Student: The target is acyl-ACP thioesterase from Tissierellia.

Target sequence: MKATPLYIKDYKVEINHVDFKGDLKLSSLFTYCQDIAGLHAENLGMGREVLYTQHRVIWVLVRVRVDIIKYPKWKDILTLETWPQEPSRMGFDRDFLIKDKKGNILAKAVSTWVVIDVESRKLVRTKSVYTGYPLVVEKRAIDCKLGNLKSSGELETAYERTVRYSDIDVNEHLNNAKYLDFIMDSFSFEEHRRFNVKSVEISYSNEALLGETIKIYEDRSRIDSNIIYMEGIREGKDLVFKSQIEIEEK

Starting nanobody sequence: QVQLVESGGGLVQAGGSLRLSCAASGYTSSIFAIGWFRQAPGKEREGVAAMILDTDMLLYADSVKGRFTISRDKGKNTVYLQMDSLKPEDTATYYCAANFNKYNPNDYSQWGQGTQVTVSS

The predicted pose of the binder on its target:
């Protein structure tokens, strides 16, 4: 298919993609986002295979924010729309809209990706792989600046989790979508009955590998404003991720 | 059936402005996107700007970003291209086109007749 300025694909919410309430899991929503992003990157000539074989680089997700307006349900057919922004010197921004069949927006997301040299693991300037898009969408799905995540109070240990076989992806690292499962697992079943996650932002720092244990810390000092901060620390005290979560009472 | 009629072309000095109009008629509710394209003599037709009509999402080519603005008047089924800070390299025949297929954003299947824009130095 000829290169397009945006990419649109329908996804059916299957039973294994929903939680106990029949709501689409955040990890499943992000899996759809990663799938359509990969398809559009291929359409633009910047897919995984081309980057690896021609440029010796790989895509790495560094930041994402997802805002939920209304949770999709089991059996829903969603129309996902995605588009890239003009790259900065070092980063590629990509936006997403998630719509129902009537065109109502159910969720929005924005993401920042970089390209990393496979041997040195250093960031590569975007001009090394970017040669232009057909047209560039002016609109941002969410008008925000990513990456300003920090605790406001004291961090307390929430739990820890060891990366297992089912958690890793084709790149042999913890699947980006699984971080949302790790975050959601910090809430008790009773808490999941009382509130919904309205917004989540994740900043990815160090990749997690099979067998590594991640300690999850949380700061609930802003719970009266419906804000929870979390971070994950692996062995050797390396930061793996930071996250800020906004909740709303049912 | 959809018909598209462009207007507003002409001769202008470099640095000047023009406003192109694309009036749509017929089954306009079927239109997913309206795009502006241009073709200079001896060159291939290129996309300039587009609008996704149900969300008013705006798209621009890098060469016109910050100088051209696409907008519309819903009451008149008219899409506009405001062209400011015009350069001689903007000289071309400008066409509007309609896309009816949201799953193929390149599928522009209905075209206007074109309007000439000439930018003198």
């Amino acid at each position: 298919m000829k290169a397009t300025p945006l990419y649109i694909k329908d996804y059916k919410v299957e039973i294994n993609h929903v939680d106990f309430k029949g709501d689409l899991k955040l990890s499943s929503l992000f899996t759809y986002c990663q799938d359509i992003a990969g398809l559009h990157a291929e359409n633009l000539g910047m897919g995984r295979e081309v980057l690896y074989t021609q440029h010796r680089v790989i895509w790495v997700l560094v930041r994402v924010r997802v805002d939920i307006i209304k949770y999709p349900k089991w059996k829903d057919i969603l129309t996902l729309e995605t588009w890239p922004q003009e790259p900065s010197r070092m980063g590629f921004d990509r936006d997403f809209l998630i719509k129902d069949k009537k065109g109502n927006i159910l969720a929005k997301a924005v993401s920042t990706w970089v390209v990393i040299d496979v041997e040195s693991r250093k960031l590569v300037r975007t001009k090394s792989v970017y040669t232009g898009y057909p047209l560039v969408v002016e609109k941002r799905a969410i008008d925000c600046k990513l990456g300003n995540l920090k605790s406001s109070g004291e961090l307390e240990t929430a739990y820890e989790r060891t990366v297992r076989y089912s958690d890793i992806d084709v790149n042999e690292h913890l699947n980006n979508a699984k971080y949302l499962d790790f975050i959601m697992d910090s809430f008790s079943f009773e808490e999941h009955r009382r509130f919904n996650v309205k917004s989540v932002e994740i900043s990815y720092s160090n990749e997690a590998l099979l067998g590594e244990t991640i300690k999850i810390y949380e700061d609930r000092s802003r719970i009266d404003s419906n804000i929870i901060y979390m971070e994950g620390i692996r062995e050797g005290k390396d930061l793996v991720f930071k996250s800020q979560i906004e909740i709303e009472e049912k | 059936q959809v018909q598209l009629v462009e207007s507003g072309g002409g001769l202008v000095q470099a640095g000047g402005s023009l406003r192109l109009s694309c009036a749509a008629s017929g089954y306009t509710s079927s239109i997913f996107a309206i795009g502006w394209f241009r073709q200079a003599p001896g060159k291939e037709r290129e996309g300039v700007a587009a609008m996704i009509l149900d969300t008013d999402m705006l798209l621009y080519a890098d060469s016109v970003k910050g100088r051209f603005t696409i907008s519309r008047d819903k009451g008149k089924n008219t899409v506009y291209l405001q062209m400011d800070s015009l350069k001689p390299e903007d000289t071309a025949t400008y066409y509007c086109a309609a896309n009816f297929n949201k799953y193929n954003p390149n599928d522009y299947s209905q075209w206007g007749q074109g309007t000439q824009v000439t930018v003198s130095s």

Tutor: All structures and outcomes here are computed predictions, so real binding may differ.

Student: Would swapping the starting binder for its A50F/L58M mutant improve predicted binding?

Tutor: No, it is a large setback, with no reliable bound pose. Binder A50, in CDR2, only grazes target L135, so phenylalanine may be too bulky there. Binder L58 makes a backbone hydrogen bond with target E138, which methionine could in principle keep, but neither mutation is tested alone.

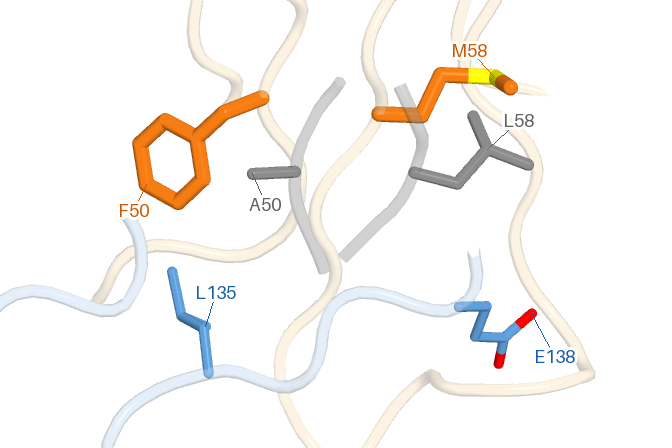
Binder mutations A50F and L58M near target L135 and E138, with old side chains gray, new ones orange and target residues blue. Each close-up shows one of several predicted models, with close polar atoms joined by dashes; the text goes by what most predictions agree on, which may be fewer bonds.

Student: How is modelled binding affected by F32L/L58W/N106D?

Tutor: Very negatively, and no convincing complex forms. Binder N106, in CDR3, hydrogen-bonds to the backbone of target K2 and A3 and rests against T4. Aspartate lacks its amide donor, which may matter. So might altering binder F32, which brushes target I8, or enlarging L58.

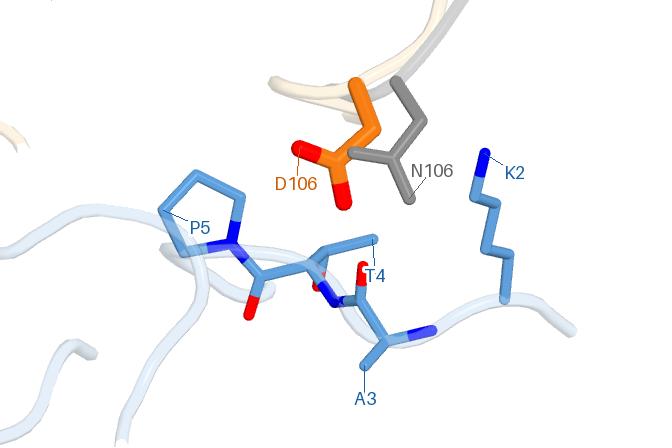
N106D overlaid on the earlier pose, beside target K2, A3 and T4.

Student: Is F32L/T55V predicted to be affinity-enhancing, affinity-reducing or neutral?

Tutor: Strongly affinity-reducing in the prediction, which cannot place the binder reliably. Binder F32 only skims target I8, as binder T55 does target K99 and K139. An aromatic ring and a hydroxyl go, but such faint contacts don't explain the loss.

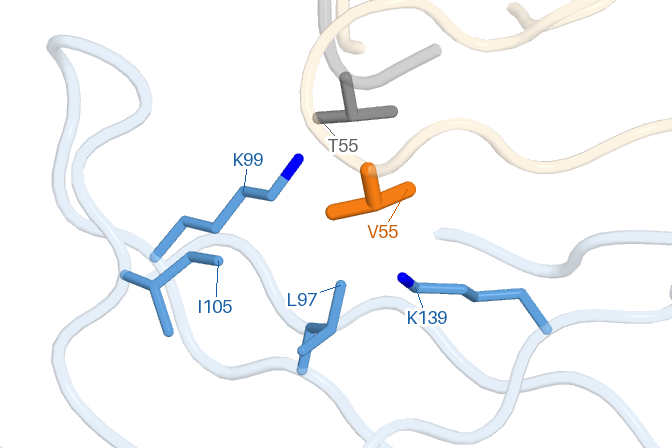
T55V near target K99 and K139.

Student: Does M57R/Y103P compromise expected binding relative to the incumbent, still the starting design?

Tutor: Yes, severely, leaving no trustworthy pose. Binder M57 lies against target W83 and V137, a nonpolar patch probably ill-suited to arginine. Binder Y103 contacts target I8 and hydrogen-bonds to D10, and proline has neither its reach nor its hydroxyl. Either mutation could be responsible.

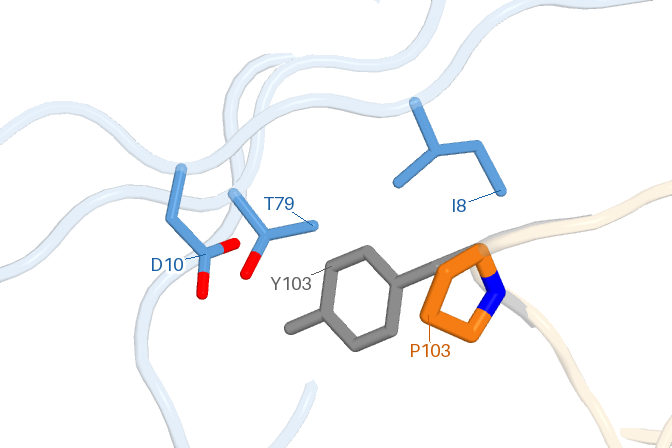
Y103P overlaid on the earlier pose, beside target I8, D10 and T79.

Student: Would L58T/L59W give us a better predicted binder?

Tutor: No, a much poorer one, without a dependable pose. Binder L59 nestles among target P5, L135 and V137, where tryptophan may not fit. Threonine at binder position 58 might also disturb the backbone pairing with target E138.

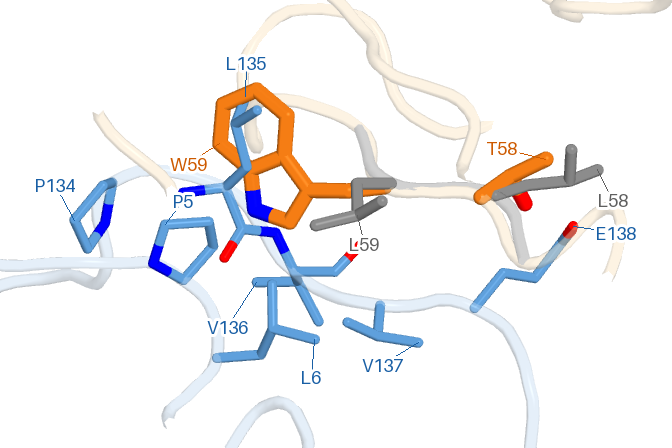
L58T and L59W overlaid on the earlier pose, near target P5, L135, V137 and E138.

Student: What does L58K/Y103R do to computed binding?

Tutor: It improves it, and this mutant becomes the incumbent. Binder K58 keeps the bond to target E138, which needs only backbone atoms. Binder R103 trades tyrosine's packing and hydrogen bond for a salt bridge with target D10, while binder P105 shifts from target T4 to I8. The charge pairing plausibly helps, though its effect isn't isolated.

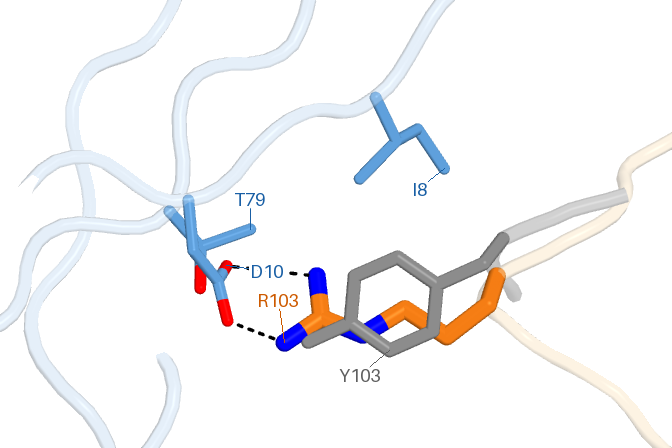
Y103R beside target I8, D10 and T79.

Student: How would you classify the predicted effect of D54E/T55S?

Tutor: Affinity-enhancing in the model, so both mutations carry forward. Binder position 54 gains a longer acidic side chain, with no lasting target contact before or after. Position 55 loses a methyl group and its glancing contact with target K99. The contacts leave this gain unexplained.

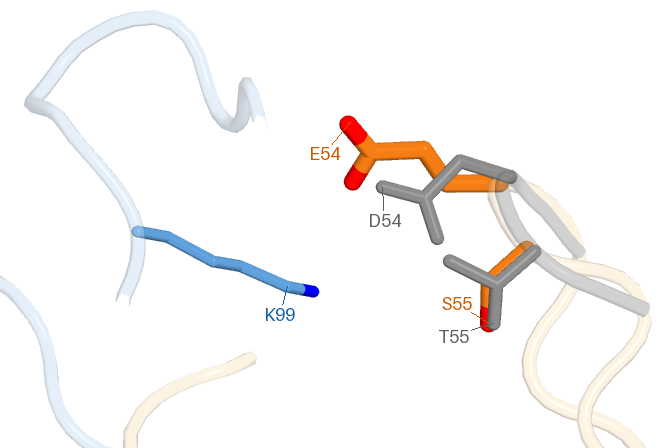
D54E and T55S with target K99.

Student: Is I52L/L59I expected to compromise binding?

Tutor: Yes, badly, and the pose becomes uncertain. Binder I52 sits against target L6, and binder L59 against target P5, L135 and V137. Both mutations preserve size and hydrophobicity while moving a branch, which suggests that shape matters at one or both sites.

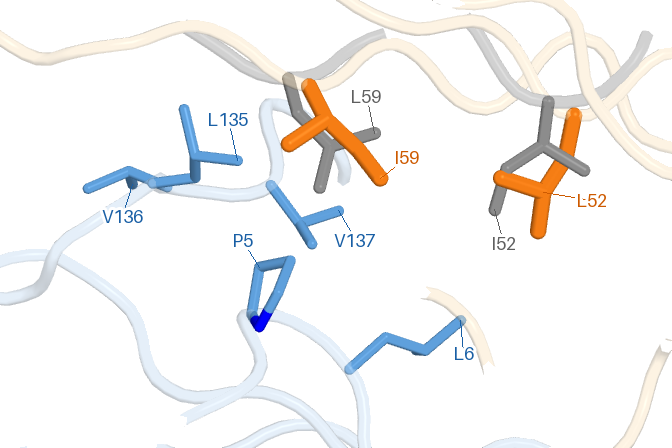
I52L and L59I near target P5, L6, L135 and V137.

Student: Would replacing the incumbent with the L59V mutant improve modelled binding?

Tutor: No, it is a major setback: this mutation alone leaves no credible complex. Valine is shorter than leucine and branches next to the backbone, so it probably cannot fill the space between target P5, L135 and V137.

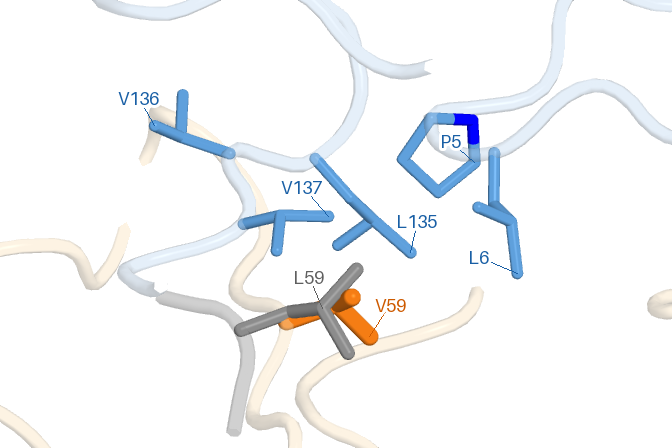
L59V among target P5, L135 and V137.

Student: How does predicted binding respond to L59M?

Tutor: Positively, and M59 joins the incumbent. It touches the same target residues, P5, L135 and V137, although binder Y60 stops leaning on target E138. A flexible, unbranched side chain may settle into this hydrophobic patch better than leucine does.

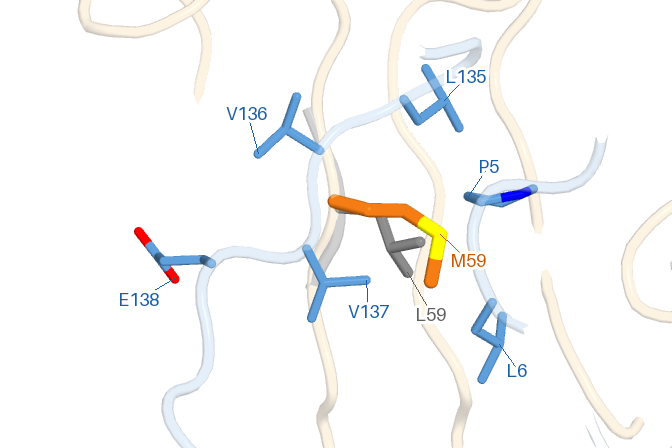
L59M with target P5, L135, V137 and E138.

Student: Does the model class N104L as enhancing, reducing or neutral?

Tutor: It is predicted to reduce affinity, so N104 stays. Neither side chain holds a steady contact with the target, and binder M57 even gains one with target L6. Leucine may be unfavorably exposed, but the contacts offer no clear reason.

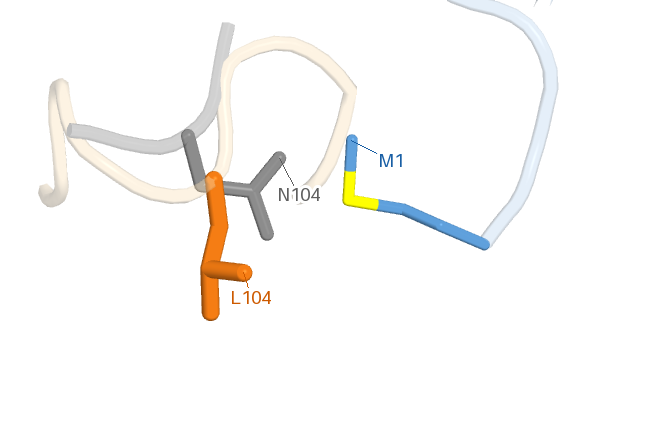
N104L near target M1.

Student: Does I52V/N99S/R103Y compromise computed binding?

Tutor: No, it is an improvement, and all three are kept. Binder Y103 gives up the salt bridge but again packs against target I8 and D10, hydrogen-bonding to the latter. The smaller V52 scarcely reaches target L6, and binder position 99 still has no steady contact. Binder M57 picks up target L6 and binder N104 picks up target M1, while binder P105 leaves target L6 and I8. No single mutation can take the credit.

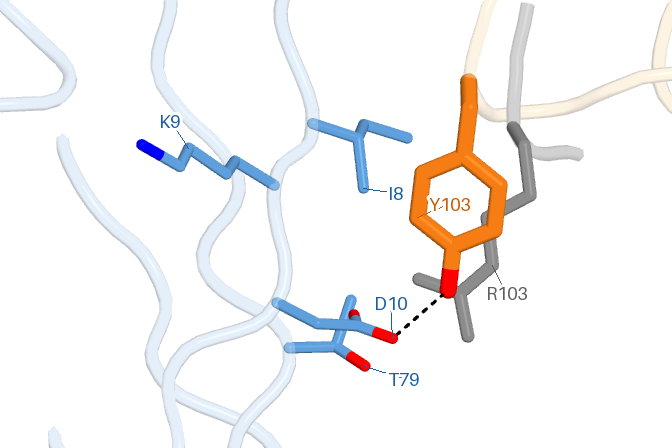
R103Y beside target I8, D10 and T79.

Student: Would moving to F32I/V52D improve expected binding?

Tutor: No, it falls sharply, with no reliable placement. Binder F32, in CDR1, now rests on target I8, and isoleucine may not replace its broad ring. Aspartate at binder position 52 would put a charge beside nonpolar target L6. Either could be costly.

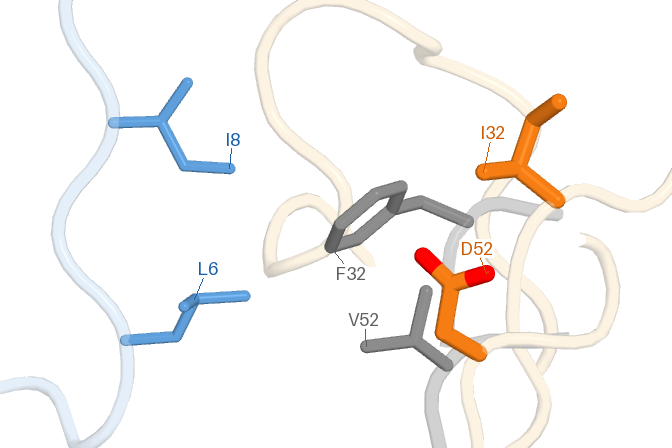
F32I and V52D near target L6 and I8.

Student: How is predicted binding affected by F32M/M59I/K102R?

Tutor: Very negatively, and no clear binding mode emerges. The binder loses its ring against target I8, while K102R keeps the charge of a residue that merely brushes target I8 and T79. Isoleucine at binder position 59 shares valine's early branch, making it a suspect against target P5, L135 and V137, though an unproven one.

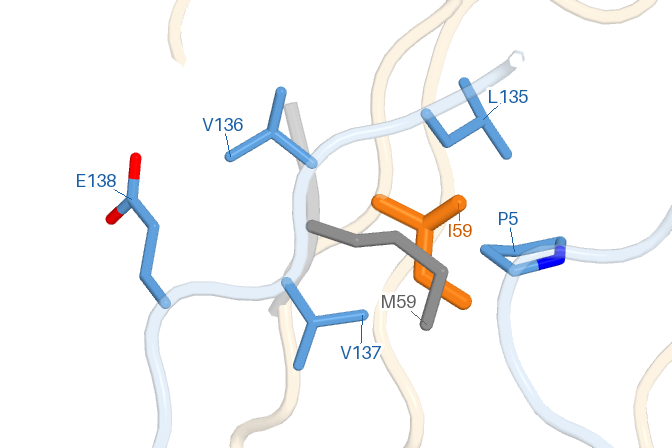
M59I among target P5, L135 and V137.

Student: Where does V52I/S55T/M59L fall for predicted affinity?

Tutor: It is expected to reduce it greatly, although each mutation restores a starting residue. Binder I52 regains packing with target L6, binder T55 grazes target K99, and binder L59 keeps methionine's partners. These contacts don't explain the drop, but it agrees with the earlier preference for M59.

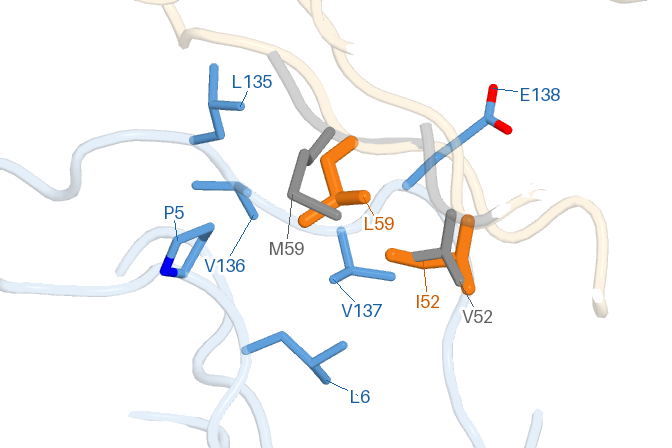
V52I and M59L near target P5, L6, L135 and V137.

Student: Does A50N compromise modelled binding relative to the incumbent?

Tutor: Yes, heavily, leaving no well-defined pose. Binder A50 lies just within reach of target L135. Asparagine is larger and polar, and the mutant containing A50F also fared poorly, so there may be room only for a small side chain.

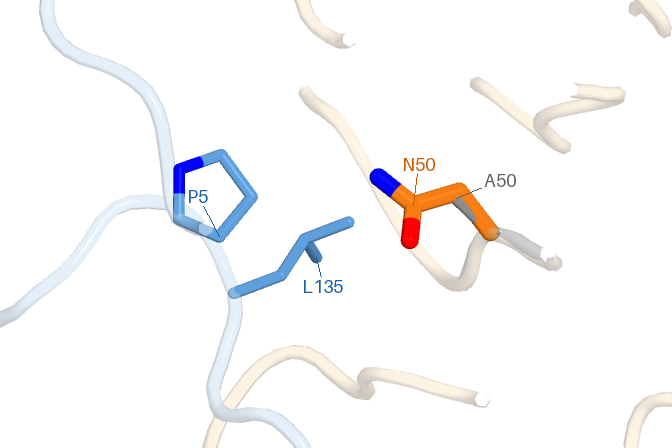
A50N overlaid on the earlier pose, near target P5 and L135.

Student: Which design comes out best overall?

Tutor: The one carrying I52V, D54E, T55S, L58K, L59M and N99S, with position 103 back at tyrosine. It is predicted to bind far better than the start, with a confidently modelled interface.

Final sequence: QVQLVESGGGLVQAGGSLRLSCAASGYTSSIFAIGWFRQAPGKEREGVAAMVLESDMKMYADSVKGRFTISRDKGKNTVYLQMDSLKPEDTATYYCAASFNKYNPNDYSQWGQGTQVTVSS

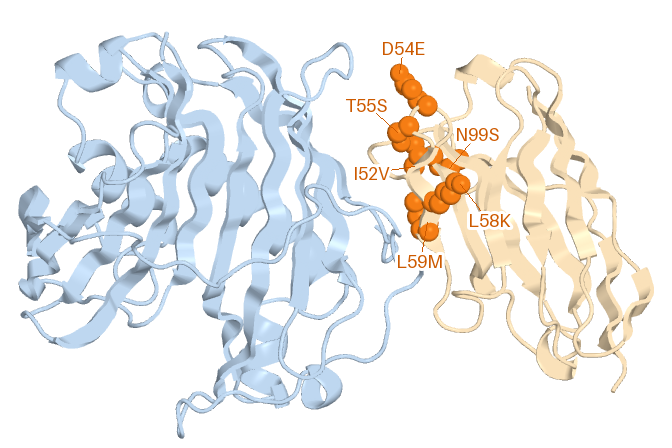
The final complex, with the target pale blue, the binder pale orange and side chains that differ from the start as orange spheres.

Student: What does this target want from a binder?

Tutor: The predictions favor hydrophobic packing from CDR2: binder M57 against target L6, W83 and V137, and binder M59 against target P5, L135 and V137. Methionine is the best residue tried at 59. On either side, binder K58 and Y60 make backbone hydrogen bonds with target E138 and V136, respectively.

The favored design also sets aromatic binder F32 and Y103 against target I8. Position 103 offers target D10 a polar partner, with both tyrosine and arginine appearing in improved mutants. The amide of binder N106 bonds to the backbone of target A3. Binder K65 forms a salt bridge with target E86, though binder D62 leaves a like charge nearby.

The predictions favor keeping binder position 50 small and disfavor valine at 59 and leucine at 104. More tentatively, since the mutations came in combination, they argue against isoleucine or tryptophan at 59, charge at 52 or 57, proline at 103, aspartate at 106 and losing the ring at 32.